Our target is a glutaredoxin from Gammaproteobacteria: MIQVGDLLTRPTKMKRSPQDQQQVAEACQQLALYQLPRCPFCIKVRRAMHKLNLPIEKRNVNPGSPHRDALMAGGGRVKSPCLRIEENGETRWMYESNDIIAYLQQRFG

We start from this nanobody: QVQLQESGGGLVQAGGSLRLSCAASGTISNILFMGWYRQAPGKEREFVATIDIGGDPLYADSVKGRFTISRDNAKNTVYLQMNSLKPEDTAVYYCAVEIPEGPDYYYAIEYWGQGTQVTVSS

Co-folded model of the target and the binder:
């Protein structure tokens, strides 16, 4: 009797086989999202991560956070959101929420 | 343009309390972070505390449990309640705020106050 209402309020989340989701989880260990919890652009990226079921580590870059220092040192600017990508022994720092979302959709979508 | 006016510094005995205030003025819509930093003679400036627009604070380990940061968004004012003061807290305390730049991504411009002296005697 109440199942329809419950389904309409739950977030949509991509489902994969357990084997495929394990491969996604392993790939996500090479990623980290440098972000601020209340930034609208960061919220947009986190929503895409949820929809794609991506367990990417979130690193807050509030003033005083060591992750802010890491973002400055690696990415060159304290600007969020920024996705840190470890691939083939290289580190890439991808800025811009729309670019981050496009990357995640292409790789994991 | 943003201007910061700090107040509340002074001389206090160890174990005492002080309350710092910093009011931001100018053409601003939202201040994402307001915070406090300090610089003792011969030392580098160090982080003390910051508070985001939603009221969530972050503290340096050296002040946790003794200092409380708060903000009044209607007044664009940040406060630092400093309790159980120690001589090691002696420093010039600087107010800082971060204001967003640009509509498409979050990047903050940082503004600083002129500093207020806090001296804690034994």
């Amino acid at each position: 009797m109440i199942q329809v209402g419950d389904l309409l309020t739950r977030p949509t989340k991509m489902k994969r086989s357990p084997q495929d989701q394990q491969q996604v989880a392993e790939a996500c260990q090479q990623l980290a999202l440098y972000q601020l919890p209340r930034c609208p652009f960061c919220i947009k990226v986190r929503r895409a991560m949820h929809k794609l079921n991506l367990p990417i580590e979130k690193r807050n870059v509030n003033p005083g956070s060591p992750h802010r220092d890491a973002l400055m040192a690696g990415g060159g600017r304290v600007k969020s959101p920024c996705l840190r990508i470890e691939e083939n022994g290289e580190t890439r720092w991808m800025y811009e929420s729309n670019d981050i979302i496009a990357y995640l959709q292409q790789r994991f979508g | 343009q943003v201007q910061l006016q700090e107040s509340g510094g002074g001389l206090v005995q160890a174990g005492g309390s002080l309350r710092l205030s910093c009011a931001a003025s100018g053409t601003i819509s939202n201040i994402l972070f307001m915070g406090w930093y300090r610089q003792a003679p011969g030392k580098e400036r160090e982080f003390v505390a910051t508070i985001d627009i939603g009221g969530d604070p972050l503290y340096a380990d050296s002040v946790k449990g003794r200092f409380t940061i708060s903000r009044d968004n209607a007044k664009n004012t940040v406060y630092l309640q400093m309790n159980s003061l120690k001589p090691e807290d002696t420093a010039v305390y600087y107010c800082a705020v971060e204001i967003p730049e640009g509509p498409d991504y979050y990047y903050a411009i940082e503004y600083w106050g002129q500093g207020t002296q806090v001296t804690v005697s034994s």

Both chains are numbered sequentially, without antibody numbering. Every structure and outcome here is a model's prediction, and no binding has been measured.

The site spans the target's Cys39, Pro40 and Phe41, a loop bearing Asn62, Pro63 and Gly64, and the stretch from Arg77 to Pro81. Arg38, Lys44, Arg68, Arg77 and Lys79 supply positive charge, and Glu96 negative. The nanobody's Phe33, Phe47 and Thr50 gather around Pro63, while its CDR3 loop lies along Val78 to Ser80.

Each design changes the best one so far, which we call the parent. Changed positions always belong to the nanobody, and their partners to the target.

## Design 1

We begin with Asp56Glu/Glu98Gln. In the parent, Asp56 forms a salt bridge with Arg38, and Glu98 another with Arg68.

The design ranks far lower, and the model cannot place it with confidence. Lengthening one acid and neutralizing the other may disturb two anchors, though we cannot tell which matters more.

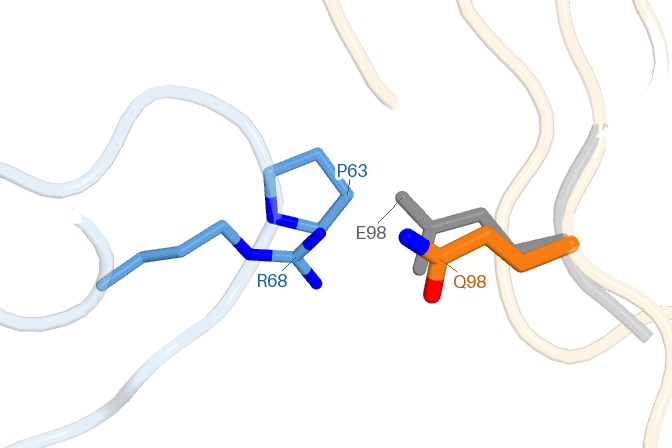
Glu98Gln laid onto the parent's pose, with the old side chain gray, the new one orange, and target Pro63 and Arg68 blue. These views use one predicted model apiece and draw its polar contacts as dashes; the text follows the consensus of the predictions, so the two can differ.

## Design 2

Next comes Tyr107Glu/Glu110Gln. Tyr107 rests against Arg77, Val78 and Lys79, while Glu110 has no lasting partner.

The calculation favors this pair, making it our parent. Glu107 forms a salt bridge with Arg77 and still contacts Lys79, and Gln110 grazes Arg68. An acid plausibly suits those two basic neighbors, although either change could contribute.

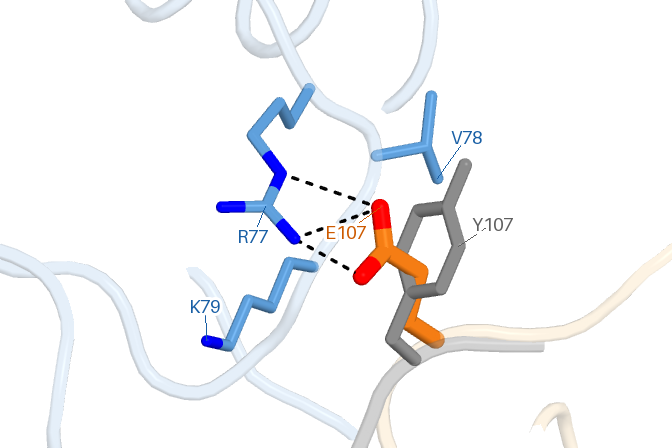
Tyr107Glu beside target Arg77, Val78 and Lys79.

## Design 3

Tyr105Leu/Glu107Trp replaces that acid, along with a tyrosine that now lies against Cys39 and Pro40.

It scores below the parent. Both new side chains settle against Lys79, and the Arg77 salt bridge is gone. Hydrophobic bulk seems a poor substitute for the charge pair.

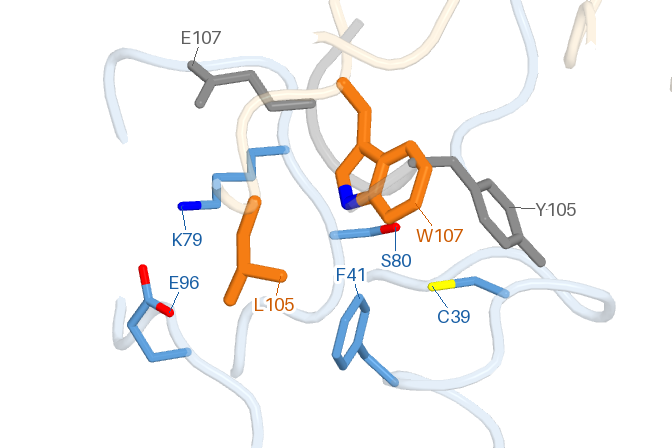
Tyr105Leu/Glu107Trp near target Cys39, Lys79 and Glu96, with the parent laid onto the new pose.

## Design 4

With Tyr105Gly/Ala108Leu, we remove the same tyrosine and enlarge an alanine that makes no consistent contact.

The predicted effect is positive, and both changes stay. Gly105 brushes Phe41 and Lys79 through Pro81, while Leu108 makes a backbone hydrogen bond with Val78. The nanobody's Asp52 also gains packing on Arg38, and its Leu58 on Asn62. Perhaps glycine lets the loop seat more closely.

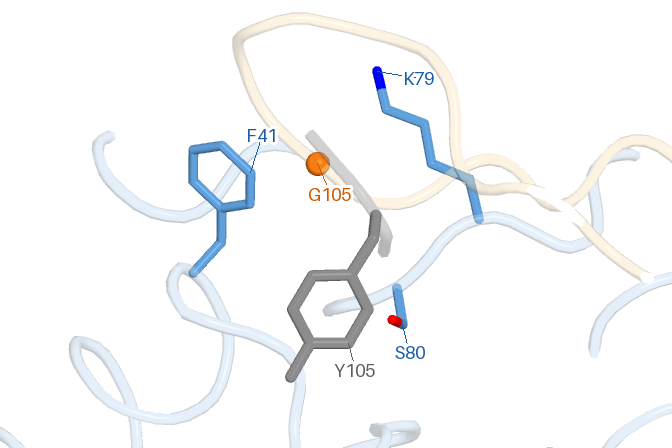
Tyr105Gly near target Phe41, Lys79 and Ser80, with the parent laid onto the new pose.

## Design 5

Now consider Asp104Gln/Tyr106Val. Asp104 sits against Glu96, a like charge. Tyr106 covers Cys39, Pro40 and Phe41, and its backbone bonds to that of Ser80.

This pair is predicted to be harmful. Gln104 adds hydrogen bonds to Ser97 and Asn98, but Val106, while keeping the backbone bond, loses Pro40. The missing ring may cost more than those new bonds return.

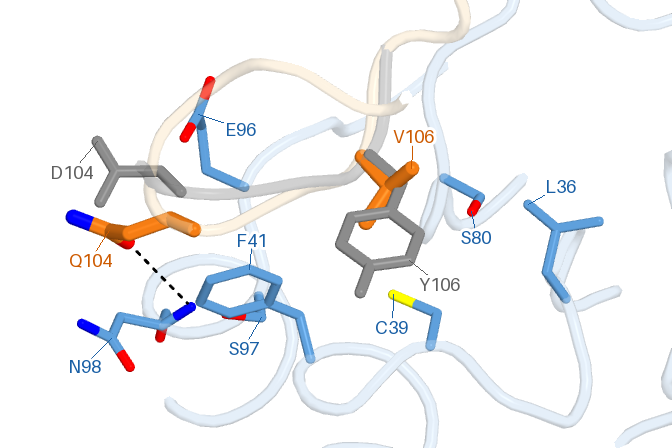
Asp104Gln/Tyr106Val with target Cys39, Phe41, Ser80, Ser97 and Asn98.

## Design 6

Gly54Ser/Tyr106Thr replaces that ring again, together with a CDR2 glycine that just reaches Arg38.

The result scores far below the parent. Ser54 hydrogen-bonds to Arg38, though the nanobody's Asp52 stops packing there. Thr106 contacts Phe41 and Lys79 but loses Cys39, Pro40 and the Ser80 bond. Small, branched side chains seem unable to cover this patch.

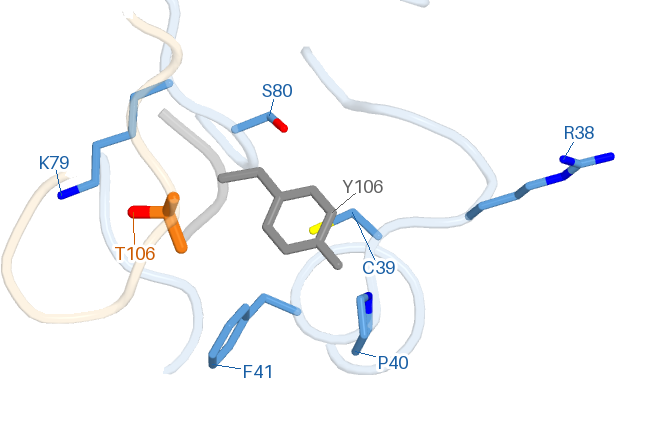
Tyr106Thr with target Cys39, Pro40, Phe41, Lys79 and Ser80.

## Design 7

In Phe33Tyr/Leu108Tyr, the outgoing phenylalanine touches Leu36, Asn62 and Pro63, and the leucine bonds to Val78 through its backbone.

The calculation disfavors it. Tyr33 loses Leu36, yet Tyr108 keeps the backbone bond and adds contacts with Leu36, Val78 and Ser80. The nanobody's Asp104 even gains a salt bridge with Lys44. The contacts do not readily explain this outcome.

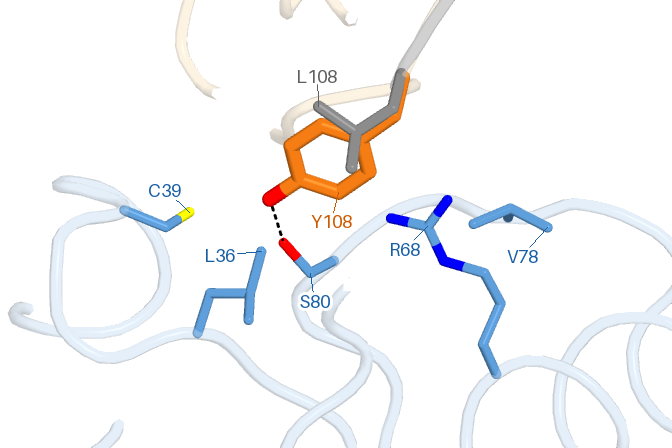
Leu108Tyr with target Leu36, Val78 and Ser80.

## Design 8

Gly105Tyr/Gln110Glu restores two starting residues. Gly105 lightly touches Phe41 and Lys79 through Pro81, and Gln110 skims Arg68.

The predicted effect is strongly negative. Glu110 still only skims Arg68, while Tyr105 leans on Lys79 and Glu96. All the contacts that nanobody residues 52, 58 and 108 gained in design 4 disappear, suggesting that bulk at 105 shifts the wider interface.

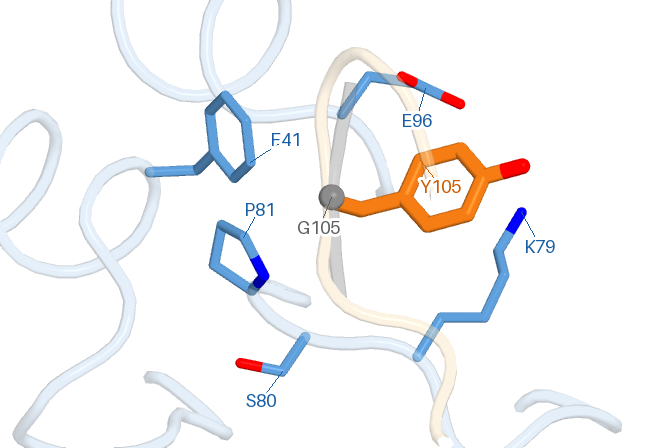
Gly105Tyr with target Phe41, Lys79, Ser80, Pro81 and Glu96.

## Design 9

Phe33Ser/Asp104Arg shrinks the ring touching Leu36, Asn62 and Pro63, and reverses the charge beside Glu96.

It ranks far lower, with no reliable pose to inspect. Serine may leave a hydrophobic gap, and arginine may be repelled by the largely basic site.

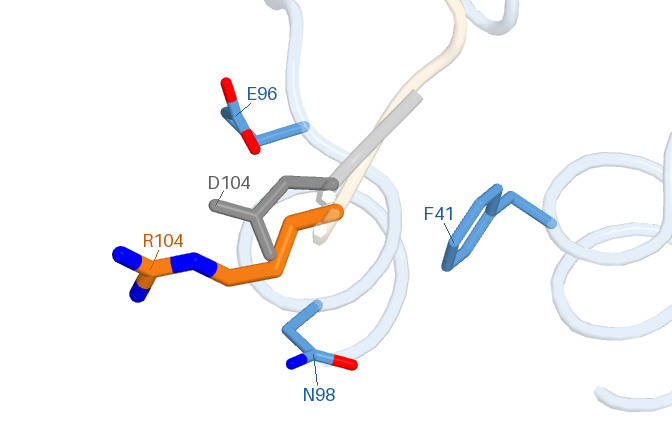
Asp104Arg near target Phe41, Glu96 and Asn98.

## Design 10

We turn to Gly54Tyr/Pro103Ser. Both old residues make only glancing contact, Gly54 with Arg38 and Pro103 with Phe41.

This design scores above the parent and replaces it. Tyr54 packs against Arg38, which loses its salt bridge and packing with the nanobody's Asp52. Ser103 still just grazes Phe41, but neighboring Asp104 gains a salt bridge with Lys44 and hydrogen bonds with Ser97 and Asn98. A ring suits arginine's flat charged group, and removing proline may free the loop, so either could help.

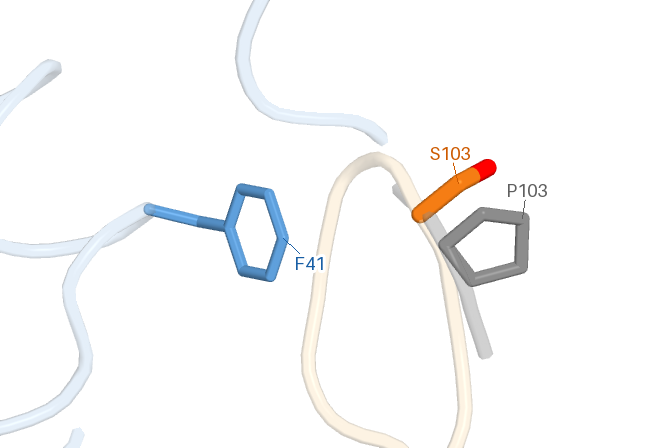
Pro103Ser beside target Phe41.

## Design 11

Tyr54Val/Glu107Tyr exchanges the ring on Arg38 and the acid paired with Arg77.

The calculation disfavors this combination. Val54 still touches Arg38, and the nanobody's Asp52 regains its salt bridge. Tyr107 lies against Arg77 and Lys79 without a charge pair, and the backbone bond between Leu108 and target Val78 goes. As in design 3, losing the acid is a likely cost.

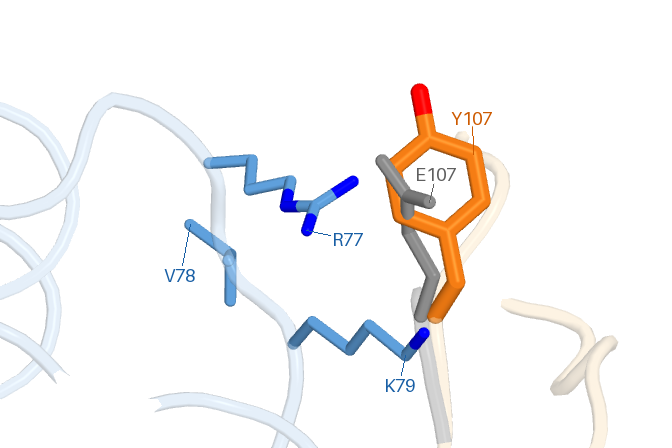
Glu107Tyr beside target Arg77, Val78 and Lys79.

## Design 12

Thr50Tyr/Leu58Asn alters two CDR2 residues, which touch Pro63 and Asn62 respectively.

The pair is predicted to be harmless but no improvement, so the parent stays. Tyr50 keeps Pro63 and hydrogen-bonds to Asn62, Asn58 loses steady contact, and the nanobody's Asp52 pairs with Arg38 again. Gains and losses may simply cancel.

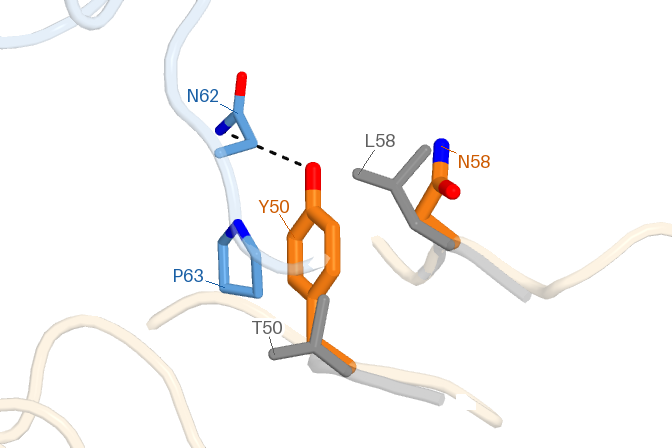
Thr50Tyr/Leu58Asn with target Asn62 and Pro63.

## Design 13

Ser103Asp/Asp104Ser moves an acid back one position. Ser103 brushes Phe41, while Asp104 engages Lys44, Glu96, Ser97 and Asn98.

The swap ranks lower. Asp103 merely brushes Phe41, and Ser104 has only a hydrogen bond to Glu96. The acid apparently needs to be at 104 to reach its partners.

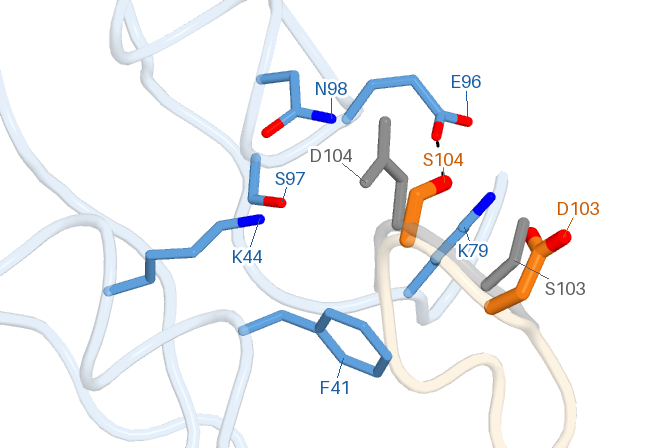
Ser103Asp/Asp104Ser with target Phe41, Lys44, Glu96, Ser97 and Asn98.

## Design 14

Leu58Tyr/Ser103Leu enlarges one residue resting on Asn62 and another at the edge of Phe41.

It scores about level with the parent, which we keep. Both contacts remain much as they were, suggesting that these positions tolerate extra bulk without profiting from it.

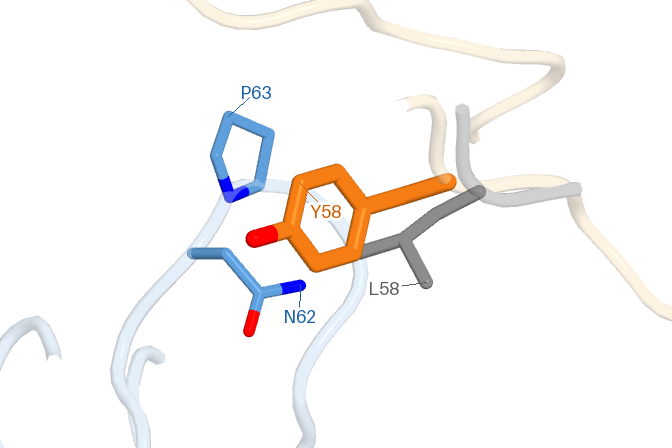
Leu58Tyr near target Asn62 and Pro63.

## Design 15

Thr50Arg/Gly102Leu replaces the threonine on Pro63 and a glycine that skims Phe41.

This is predicted to be very harmful. Arg50 still touches Pro63, but Leu102 finds no stable partner. The nanobody's Leu58 leaves Asn62, and its Asp104 loses bonds to Ser97 and Asn98. Since tyrosine was tolerated at 50, the added charge or the lost glycine flexibility seems likelier than size alone.

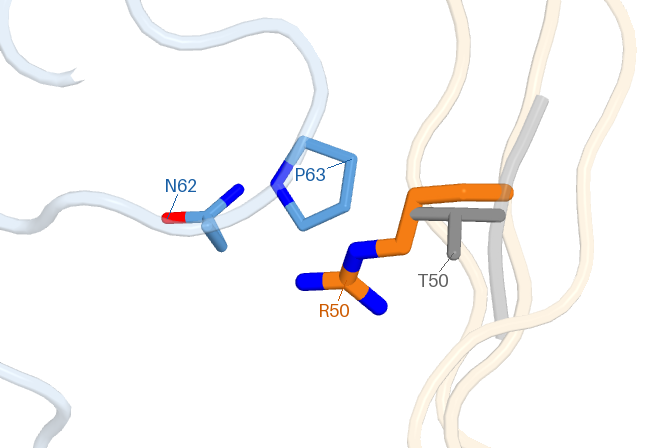
Thr50Arg near target Asn62 and Pro63.

## Design 16

Tyr54Glu/Asp104Asn replaces the ring on Arg38 and neutralizes the acid that engages Lys44, Ser97 and Asn98.

The predicted effect is negative. Glu54 touches Arg38 without forming a salt bridge, though the nanobody's Asp52 recovers one. Asn104 preserves the hydrogen bonds but loses Lys44. That charge pair, the ring, or both may be missed.

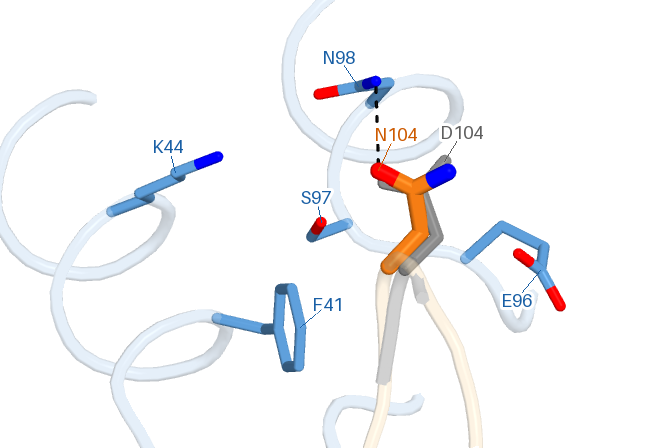
Asp104Asn with target Lys44, Glu96, Ser97 and Asn98.

## What this target wants

The overall best is design 10: QVQLQESGGGLVQAGGSLRLSCAASGTISNILFMGWYRQAPGKEREFVATIDIYGDPLYADSVKGRFTISRDNAKNTVYLQMNSLKPEDTAVYYCAVEIPEGSDGYELIQYWGQGTQVTVSS

It carries Gly54Tyr/Pro103Ser/Tyr105Gly/Tyr107Glu/Ala108Leu/Glu110Gln and ranks far above the start, with a confidently predicted interface.

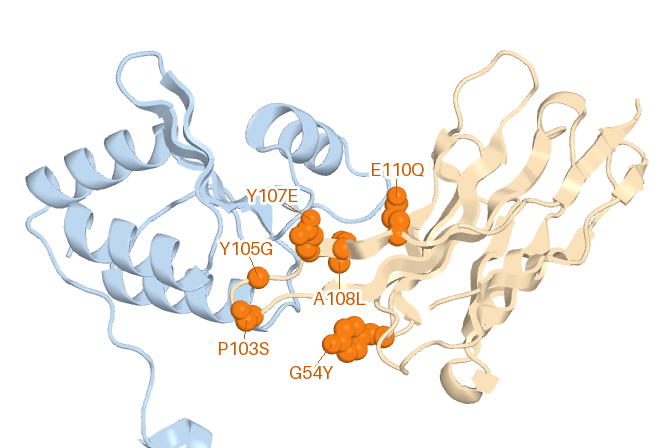
The final complex, with the target pale blue, the nanobody pale orange, and side chains that differ from the start as orange spheres.

Because changes came in pairs, individual preferences remain inferences. The predictions favor acids placed against the target's basic residues: nanobody Asp56 with Arg38, Glu98 with Arg68, Asp104 with Lys44, and Glu107 with Arg77. They favor rings at three positions: Phe33 against Leu36 and Pro63, Tyr54 against Arg38, and Tyr106 over Cys39 to Phe41. Within CDR3, they favor glycine at 105, with backbone hydrogen bonds from 104, 106 and 108 to target Ser97, Ser80 and Val78. Positions 58 and 103 appear more forgiving.

The calculation argues against bulk at 102 or 105, small side chains at 33 or 106, arginine at 50 or 104, and removing the acids at 98, 104 or 107, even when the replacement keeps or adds contacts.